The starting design is an 86-residue minibinder that lays helices 1 and 4, with neighbouring loops, against a helical face of rubrerythrin from Clostridium niameyense. All structures and binding effects here are computed estimates, still to be confirmed by experiment.

Target: MSYTIIDIINNLIYIEEKGFEMFKKISQSTEDIRMKVLADTFAKQEQKHKRYYEDIKNNIEENLQEYIDFYAYDKISSKIQQFKSKLVIPNIDNVNKLINFAVELEEDNLALLLDVKGQLVRRESDTNTLAYNTMLTIIEEEKKHVELFTPYIKNKN

Starting binder: MARRRDDDDDDDAEFLRELADAMKESLAEYVKRNKSSAIADEFKKLFDRYIDRLAALIDDGDEVVGENPFDFLIFILDRLLARILQ

Predicted complex (target, then binder):
């Protein structure tokens, strides 16, 4: 059992595909045209995130010799499975609830990414790995998405 | 609030434009399915004009973007959907 950053990225790709499916289901399940267009918009963003991860994966050498510690990967896999189990569509009957769901999904995605990064480090030298630095790049990109949504959350309190 | 010249401001504008472009295409797909490709193309041009106006307002006044970018996107969507009902 030899795990690499590719195994983590494949799980992230799966999560983005599930996000796409959820927003498409929301779009298909409403007669409100605003909701349809907005849900389709969020579905397109999930596809963009999926392509982003696919591009990262495609730029990693096929003969990668860097392996993730088995104990670390076991914990990472457990966190990913817990996250996957929470991917359910709540009751969404208006635009504000749809936006809140999309924002919460972005926040939860960032939290997962931070957990994964944290589990990759068992000793100080782990911060020099391709896996850790790939997660840093992914996290910095996702933080910008969450930061854009933060004013919306504050305005709804 | 991030300033317009900061890297965070540039990233916010880029992401907002990505989101706006995704909404434009989603609206166009809806219009194409329910009306015609010609009307969908017209709506994409109208959407682009609204986005250009929004971008100009952001360049002149930062408080608009920093408060709630979804409000502007929903405003554009509502404006254009009202035209479908005509």
């Amino acid at each position: 059992m030899s795990y690499t950053i590719i195994d983590i990225i494949n799980n992230l790709i799966y999560i983005e595909e599930k996000g796409f499916e959820m927003f498409k289901k929301i779009s298909q399940s409403t007669e409100d045209i605003r909701m349809k267009v907005l849900a389709d918009t969020f579905a397109k963003q999930e596809q963009k995130h999926k392509r982003y991860y696919e591009d990262i994966k495609n730029n990693i050498e096929e003969n990668l010799q860097e392996y993730i510690d088995f104990y670390a990967y076991d914990k990472i896999s457990s966190k990913i499975q817990q996250f996957k189990s929470k991917l359910v569509i709540p009751n969404i009957d208006n635009v504000n609830k749809l936006i809140n769901f999309a924002v919460e999904l972005e926040e939860d995605n960032l939290a997962l990414l931070l957990d994964v990064k944290g589990q990759l480090v068992r000793r100080e030298s782990d911060t020099n790995t391709l896996a850790y630095n790939t997660m840093l790049t992914i996290i910095e990109e996702e933080k910008k998405h969450v930061e854009l949504f933060t004013p919306y959350i504050k305005n709804k309190n | 609030m991030a300033r317009r010249r900061d890297d965070d401001d540039d990233d916010d504008a880029e992401f907002l434009r990505e989101l706006a472009d995704a909404m434009k295409e989603s609206l166009a797909e809806y219009v194409k399915r329910n009306k015609s490709s010609a009307i969908a193309d017209e709506f994409k041009k109208l959407f682009d004009r609204y986005i250009d106006r929004l971008a100009a307002l952001i360049d002149d006044g930062d408080e608009v973007v920093g408060e709630n970018p979804f409000d502007f996107l929903i405003f554009i969507l509502d404006r254009l959907l009202a035209r479908i009902l005509q």

Binder helix 1 runs along the target from Lys48 to Ile33, while helix 4 covers Arg34, Leu38 and Phe149. Each mutant is built on the baseline, meaning the best design so far. Edits always refer to the binder.

The first mutant is p.Leu27Ile + p.Glu67Gln + p.Ile74Val. Leu27 rests on the target's Val37, Ile74 on its Leu38 and Val95, and Glu67 has no regular partner. Binding is expected to drop sharply, and no reliable pose emerges. Reshaping two hydrophobic contacts at once may loosen the fit.

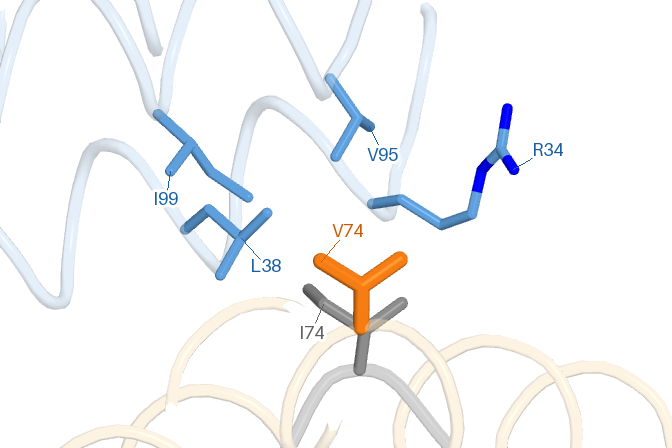
The p.Ile74Val site with target Arg34, Leu38, Val95 and Ile99, the old side chain in gray, the new in orange and target residues in blue. Throughout, dashed lines are the polar contacts of just the one model drawn; the description keeps to bonds found in a majority of the models.

Next is p.Leu19Trp + p.Ser26Thr + p.Leu81Gln. Leu19 touches the target's Gln45, Ser26 its Asp40 and Thr41 backbone, and Leu81 its Ile33 and Arg34. Predicted affinity is much lower. Trp19 reaches more of the target and Thr26 and Gln81 form hydrogen bonds, but Gln81 leaves target Ile33 and binder Ile74 leaves target Leu38. The added bulk and polarity may disturb existing packing.

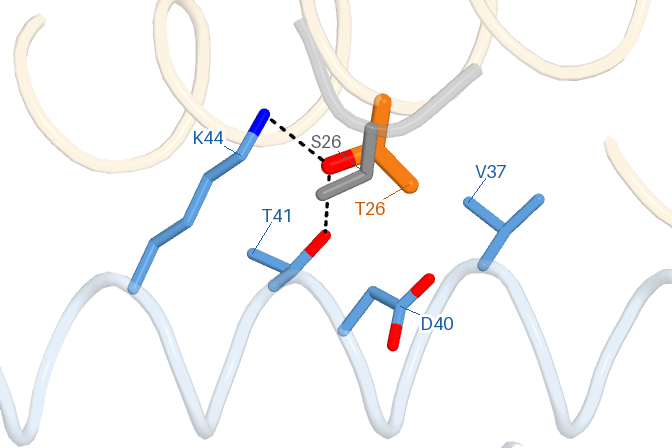
The p.Ser26Thr site with target Val37, Asp40, Thr41 and Lys44.

In p.Glu29Leu + p.Asn68Tyr, Glu29 starts out salt-bridged to the target's Lys44, and Asn68 lies against its Tyr152. The pair shifts modelled binding unfavorably. Tyr68 moves to target Pro151 and Asn155, while Leu29 finds no lasting partner. Losing the charge pair is a plausible cost.

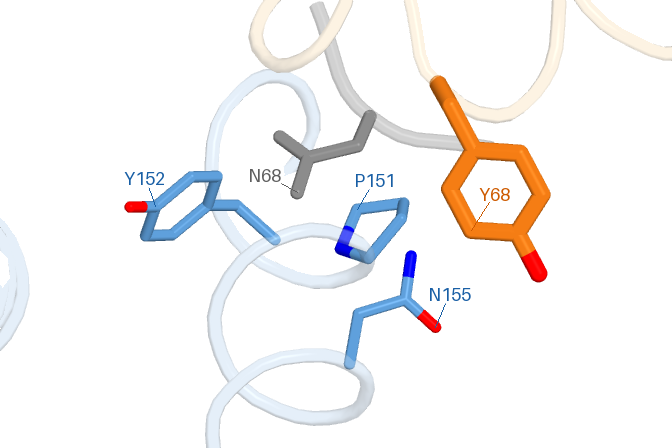
The p.Asn68Tyr site with target Pro151, Tyr152 and Asn155.

Then comes p.Ala22Gln + p.Gly66Val + p.Glu67Phe. Of the old residues, only Ala22 holds a steady contact, with the target's Lys44. This mutant is predicted to bind worse than the baseline. Gln22 adds target Gln45, Val66 meets target Ile153, and Phe67 makes a backbone hydrogen bond to target Tyr152. These gains do not explain the decline.

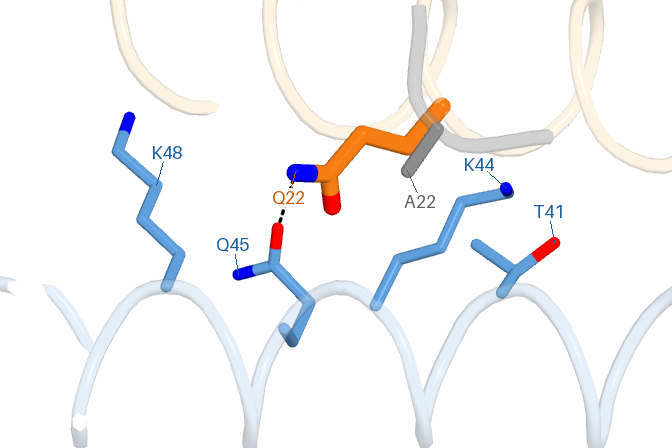
The p.Ala22Gln site with target Thr41, Lys44, Gln45 and Lys48.

The mutant p.Glu67Ala + p.Asp78Ile replaces the unengaged Glu67 and the aspartate paired with the target's Arg34. The computed comparison comes out far worse, with no dependable placement. Isoleucine cannot balance arginine's charge, which may be the problem.

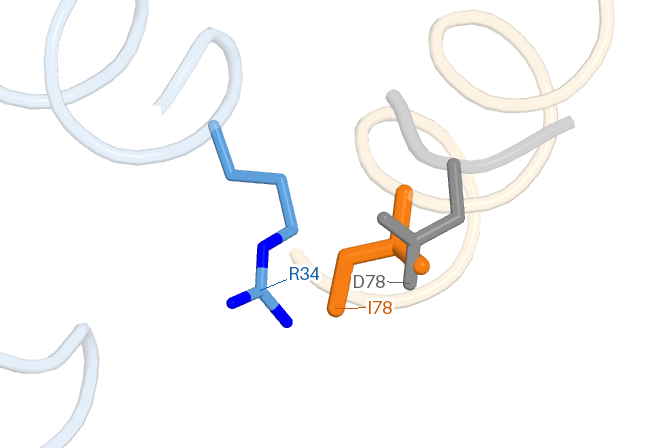
The p.Asp78Ile site with target Arg34.

Now take p.Phe15Thr + p.Ser26Ala + p.Val65Ile. Phe15 sits on the target's His145, Leu148 and Phe149, Ser26 on its Asp40 and Thr41, and Val65 has no consistent contact. Predicted affinity is higher, so this becomes the baseline. Thr15 keeps target His145 and Leu148, Ala26 fits against target Asp40 and Lys44, and Ile65 stays unengaged. Binder Ala22 and Tyr30 also gain packing, so smaller side chains may let helix 1 settle more snugly.

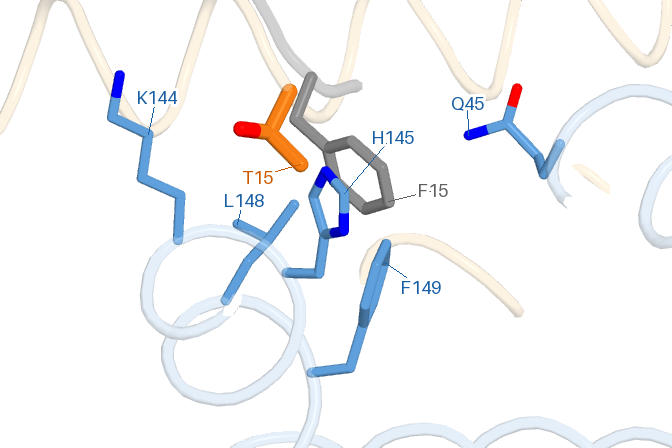
The p.Phe15Thr site with target Gln45, Lys144, His145, Leu148 and Phe149.

For p.Glu18Ala + p.Glu67Tyr + p.Leu77Tyr, Glu18 begins paired with the target's Lys48, Glu67 grazes its Tyr152, and Leu77 lies on its Arg34 and Val37. Expected binding falls steeply, and the pose is uncertain. Tyrosine may be too large at 77, though the other edits could contribute.

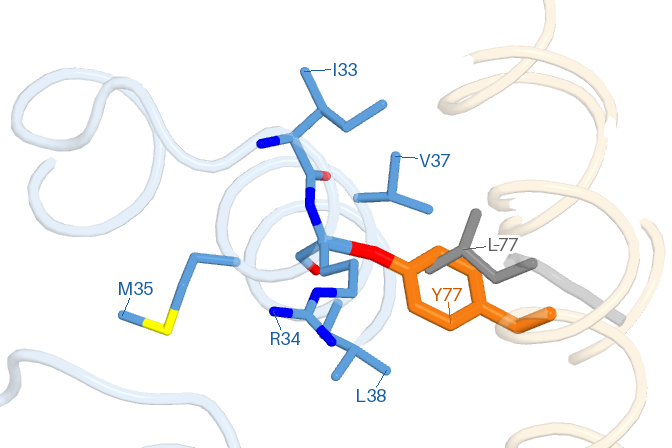
The p.Leu77Tyr site with target Ile33, Arg34, Met35, Val37 and Leu38.

In p.Tyr30Lys + p.Arg33Asn + p.Asp78Glu, Tyr30 covers the target's Ile33 and Val37, Arg33 brushes its Asp40, and Asp78 pairs with its Arg34. Affinity is predicted to be far lower, without a trustworthy pose. Glutamate preserves the charge at 78, so I suspect its extra length or the lysine placed over a hydrophobic patch.

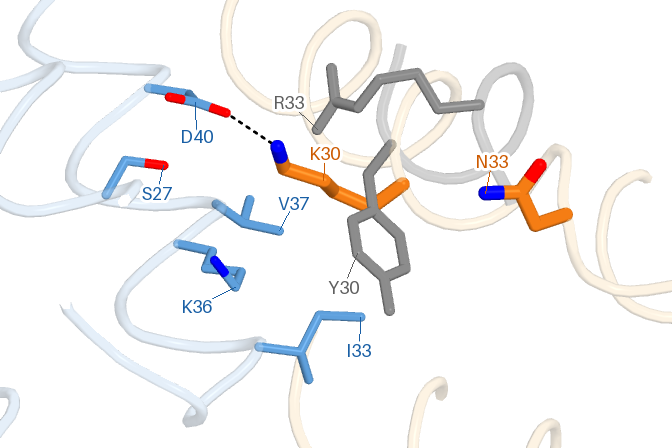
The p.Tyr30Lys and p.Arg33Asn sites with target Ser27, Ile33, Lys36, Val37 and Asp40.

With p.Glu18Tyr + p.Asn68Glu, the contacts in question are Glu18's salt bridge to the target's Lys48 and Asn68's packing and hydrogen bond with its Tyr152. Modelled binding shifts very unfavorably, and no clear arrangement results. A ring may crowd position 18, and glutamate cannot donate a hydrogen bond as asparagine can.

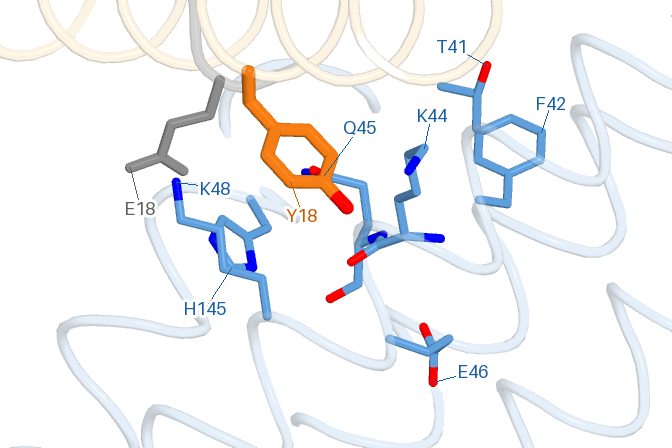
The p.Glu18Tyr variant laid onto the earlier pose, with target Thr41, Phe42, Lys44, Gln45, Glu46, Lys48 and His145.

The pair p.Ala26Asp + p.Leu77Asn alters residues resting on the target's Asp40 and Lys44, and on its Arg34 and Val37, respectively. It is expected to bind much worse than the baseline and cannot be placed reliably. Asp26 could repel target Asp40, while Asn77 is a poor chemical match for valine.

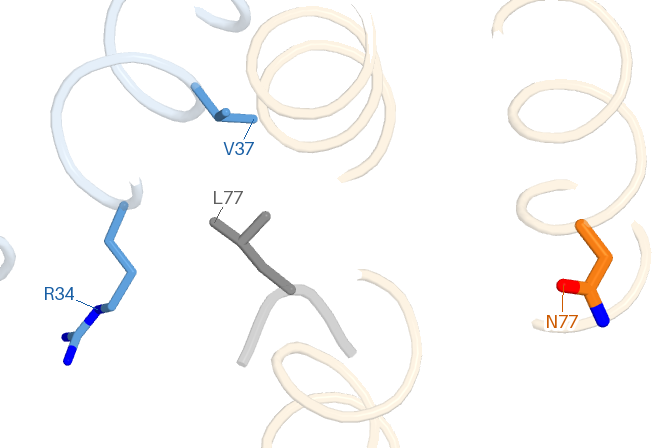
The p.Leu77Asn variant laid onto the earlier pose, with target Arg34 and Val37.

Next, p.Glu18Asn + p.Leu81Val. Glu18 pairs with the target's Lys48 but also lies near its Glu141, and Leu81 touches its Ile33 and Arg34. The prediction comes out better, and both edits are kept. Asn18 only skims target Gln45 and Lys48, Val81 retains both partners, and binder Ile74 and Leu85 gain target Ile99 and Ile33, respectively. The salt bridge at 18 thus looks dispensable. Relieving repulsion may help, but alanine and tyrosine also removed that charge in poorer mutants, so the gain could equally come from Val81.

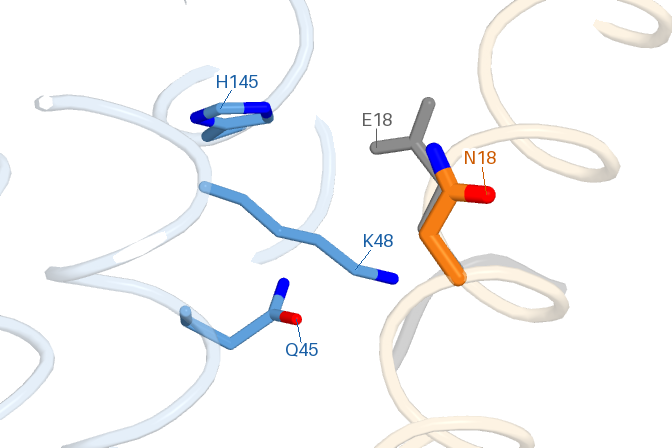
The p.Glu18Asn site with target Gln45, Lys48 and His145.

In p.Asp11Ile + p.Glu25Asp + p.Asp71Ala, Asp11 pairs with the target's Lys144, Glu25 leans on its Lys44, and Asp71 has no stable contact. Computed affinity is higher, giving a new baseline. Ile11 meets target Leu148, Ala71 meets target Tyr152, and Asp25 keeps its partner. Binder Asp12 takes over the salt bridge, so the design seems to gain nonpolar contacts without sacrificing the charge pair, although some packing elsewhere is lost.

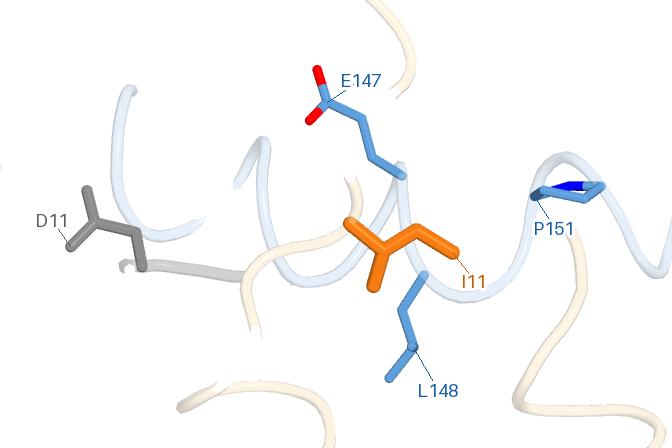
The p.Asp11Ile site, the old binder laid onto the new pose, with target Glu147, Leu148 and Pro151.

Then there is p.Gly66Val + p.Ile84Val, where Gly66 is unengaged and Ile84 touches the target's Ile33. Binding is expected to stay about level, so the baseline stands. Val66 finds no steady partner and Val84 only grazes that isoleucine, suggesting that this edge contact matters little.

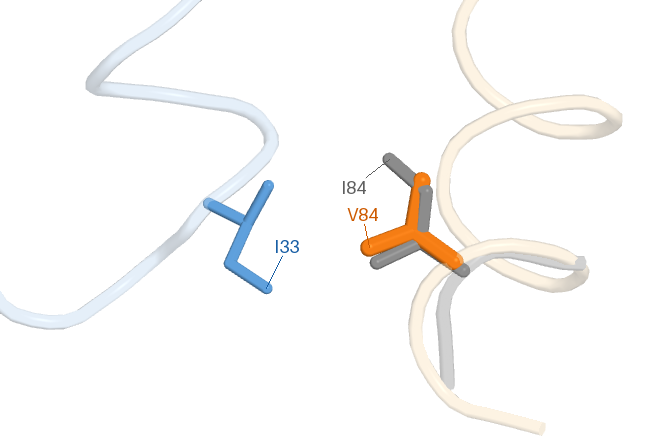
The p.Ile84Val site with target Ile33.

The mutant p.Asp12Asn + p.Glu29Ile + p.Asp78Ser changes the residues salt-bridged to the target's Lys144, Lys44 and Arg34, respectively. Predicted affinity is much lower. The pose shifts, with Asn12 and Ser78 in only faint contact and Ile29 disengaged. The three charge pairs probably help hold the binder in register, though their separate contributions are unknown.

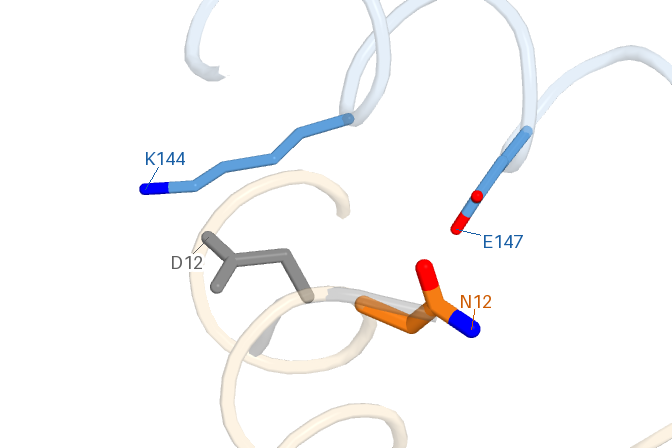
The p.Asp12Asn site with target Lys144 and Glu147.

In p.Asp12Ser + p.Glu29Met + p.Tyr30Arg, Asp12 and Glu29 pair with the target's Lys144 and Lys44, and Tyr30 covers its Ile33, Lys36 and Val37. Modelled binding suffers greatly, and no convincing pose forms. Removing two acids and adding a positive charge near the target's lysines is a likely cause.

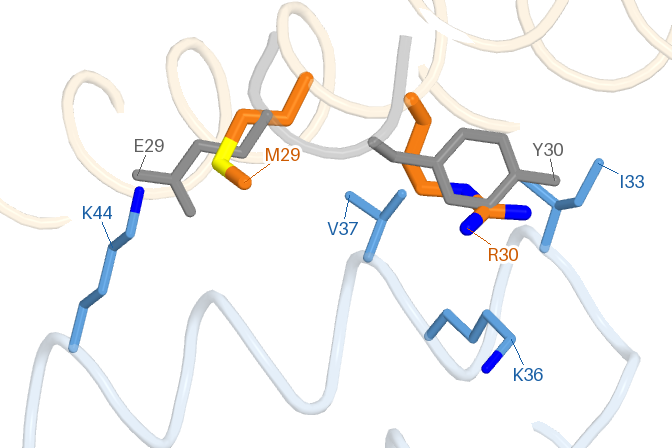
The p.Tyr30Arg and p.Glu29Met sites with target Ile33, Lys36, Val37 and Lys44.

The best design overall carries p.Asp11Ile + p.Phe15Thr + p.Glu18Asn + p.Glu25Asp + p.Ser26Ala + p.Val65Ile + p.Asp71Ala + p.Leu81Val. It is predicted to bind far better than the start, with a confidently modelled interface.

Final binder: MARRRDDDDDIDAETLRNLADAMKDALAEYVKRNKSSAIADEFKKLFDRYIDRLAALIDDGDEVIGENPFAFLIFILDRLVARILQ

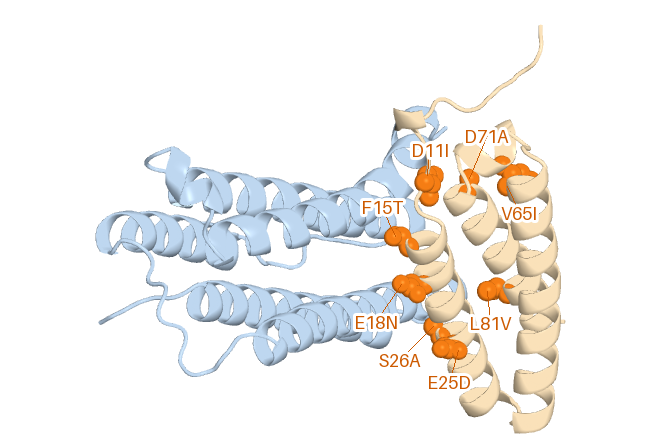
The final complex, with the target pale blue, the binder pale orange and side chains that differ from the start as orange spheres.

Since every edit came with others, the advice on single positions is inference. The predictions favor acids at binder positions 12, 29 and 78, facing the target's Lys144, Lys44 and Arg34, with aspartate specifically at 78. They favor hydrophobic cover from binder Leu27, Tyr30, Leu77 and Val81 over the target's Ile33 and Val37, and from Phe70 and Ile74 around its Leu38, Ile99 and Phe149. Binder Ile11, Leu16 and Leu19 suit the target's Leu148, while Asn68 and Ala71 suit its Tyr152.

Along binder helix 1, the predictions prefer compact side chains: Thr15, Asn18, Ala22 and Ala26. They argue against large aromatics at 18, 19 or 77, positive charge at 30, an acid at 26, polar replacements at 77 or 81, and removing the three salt bridges.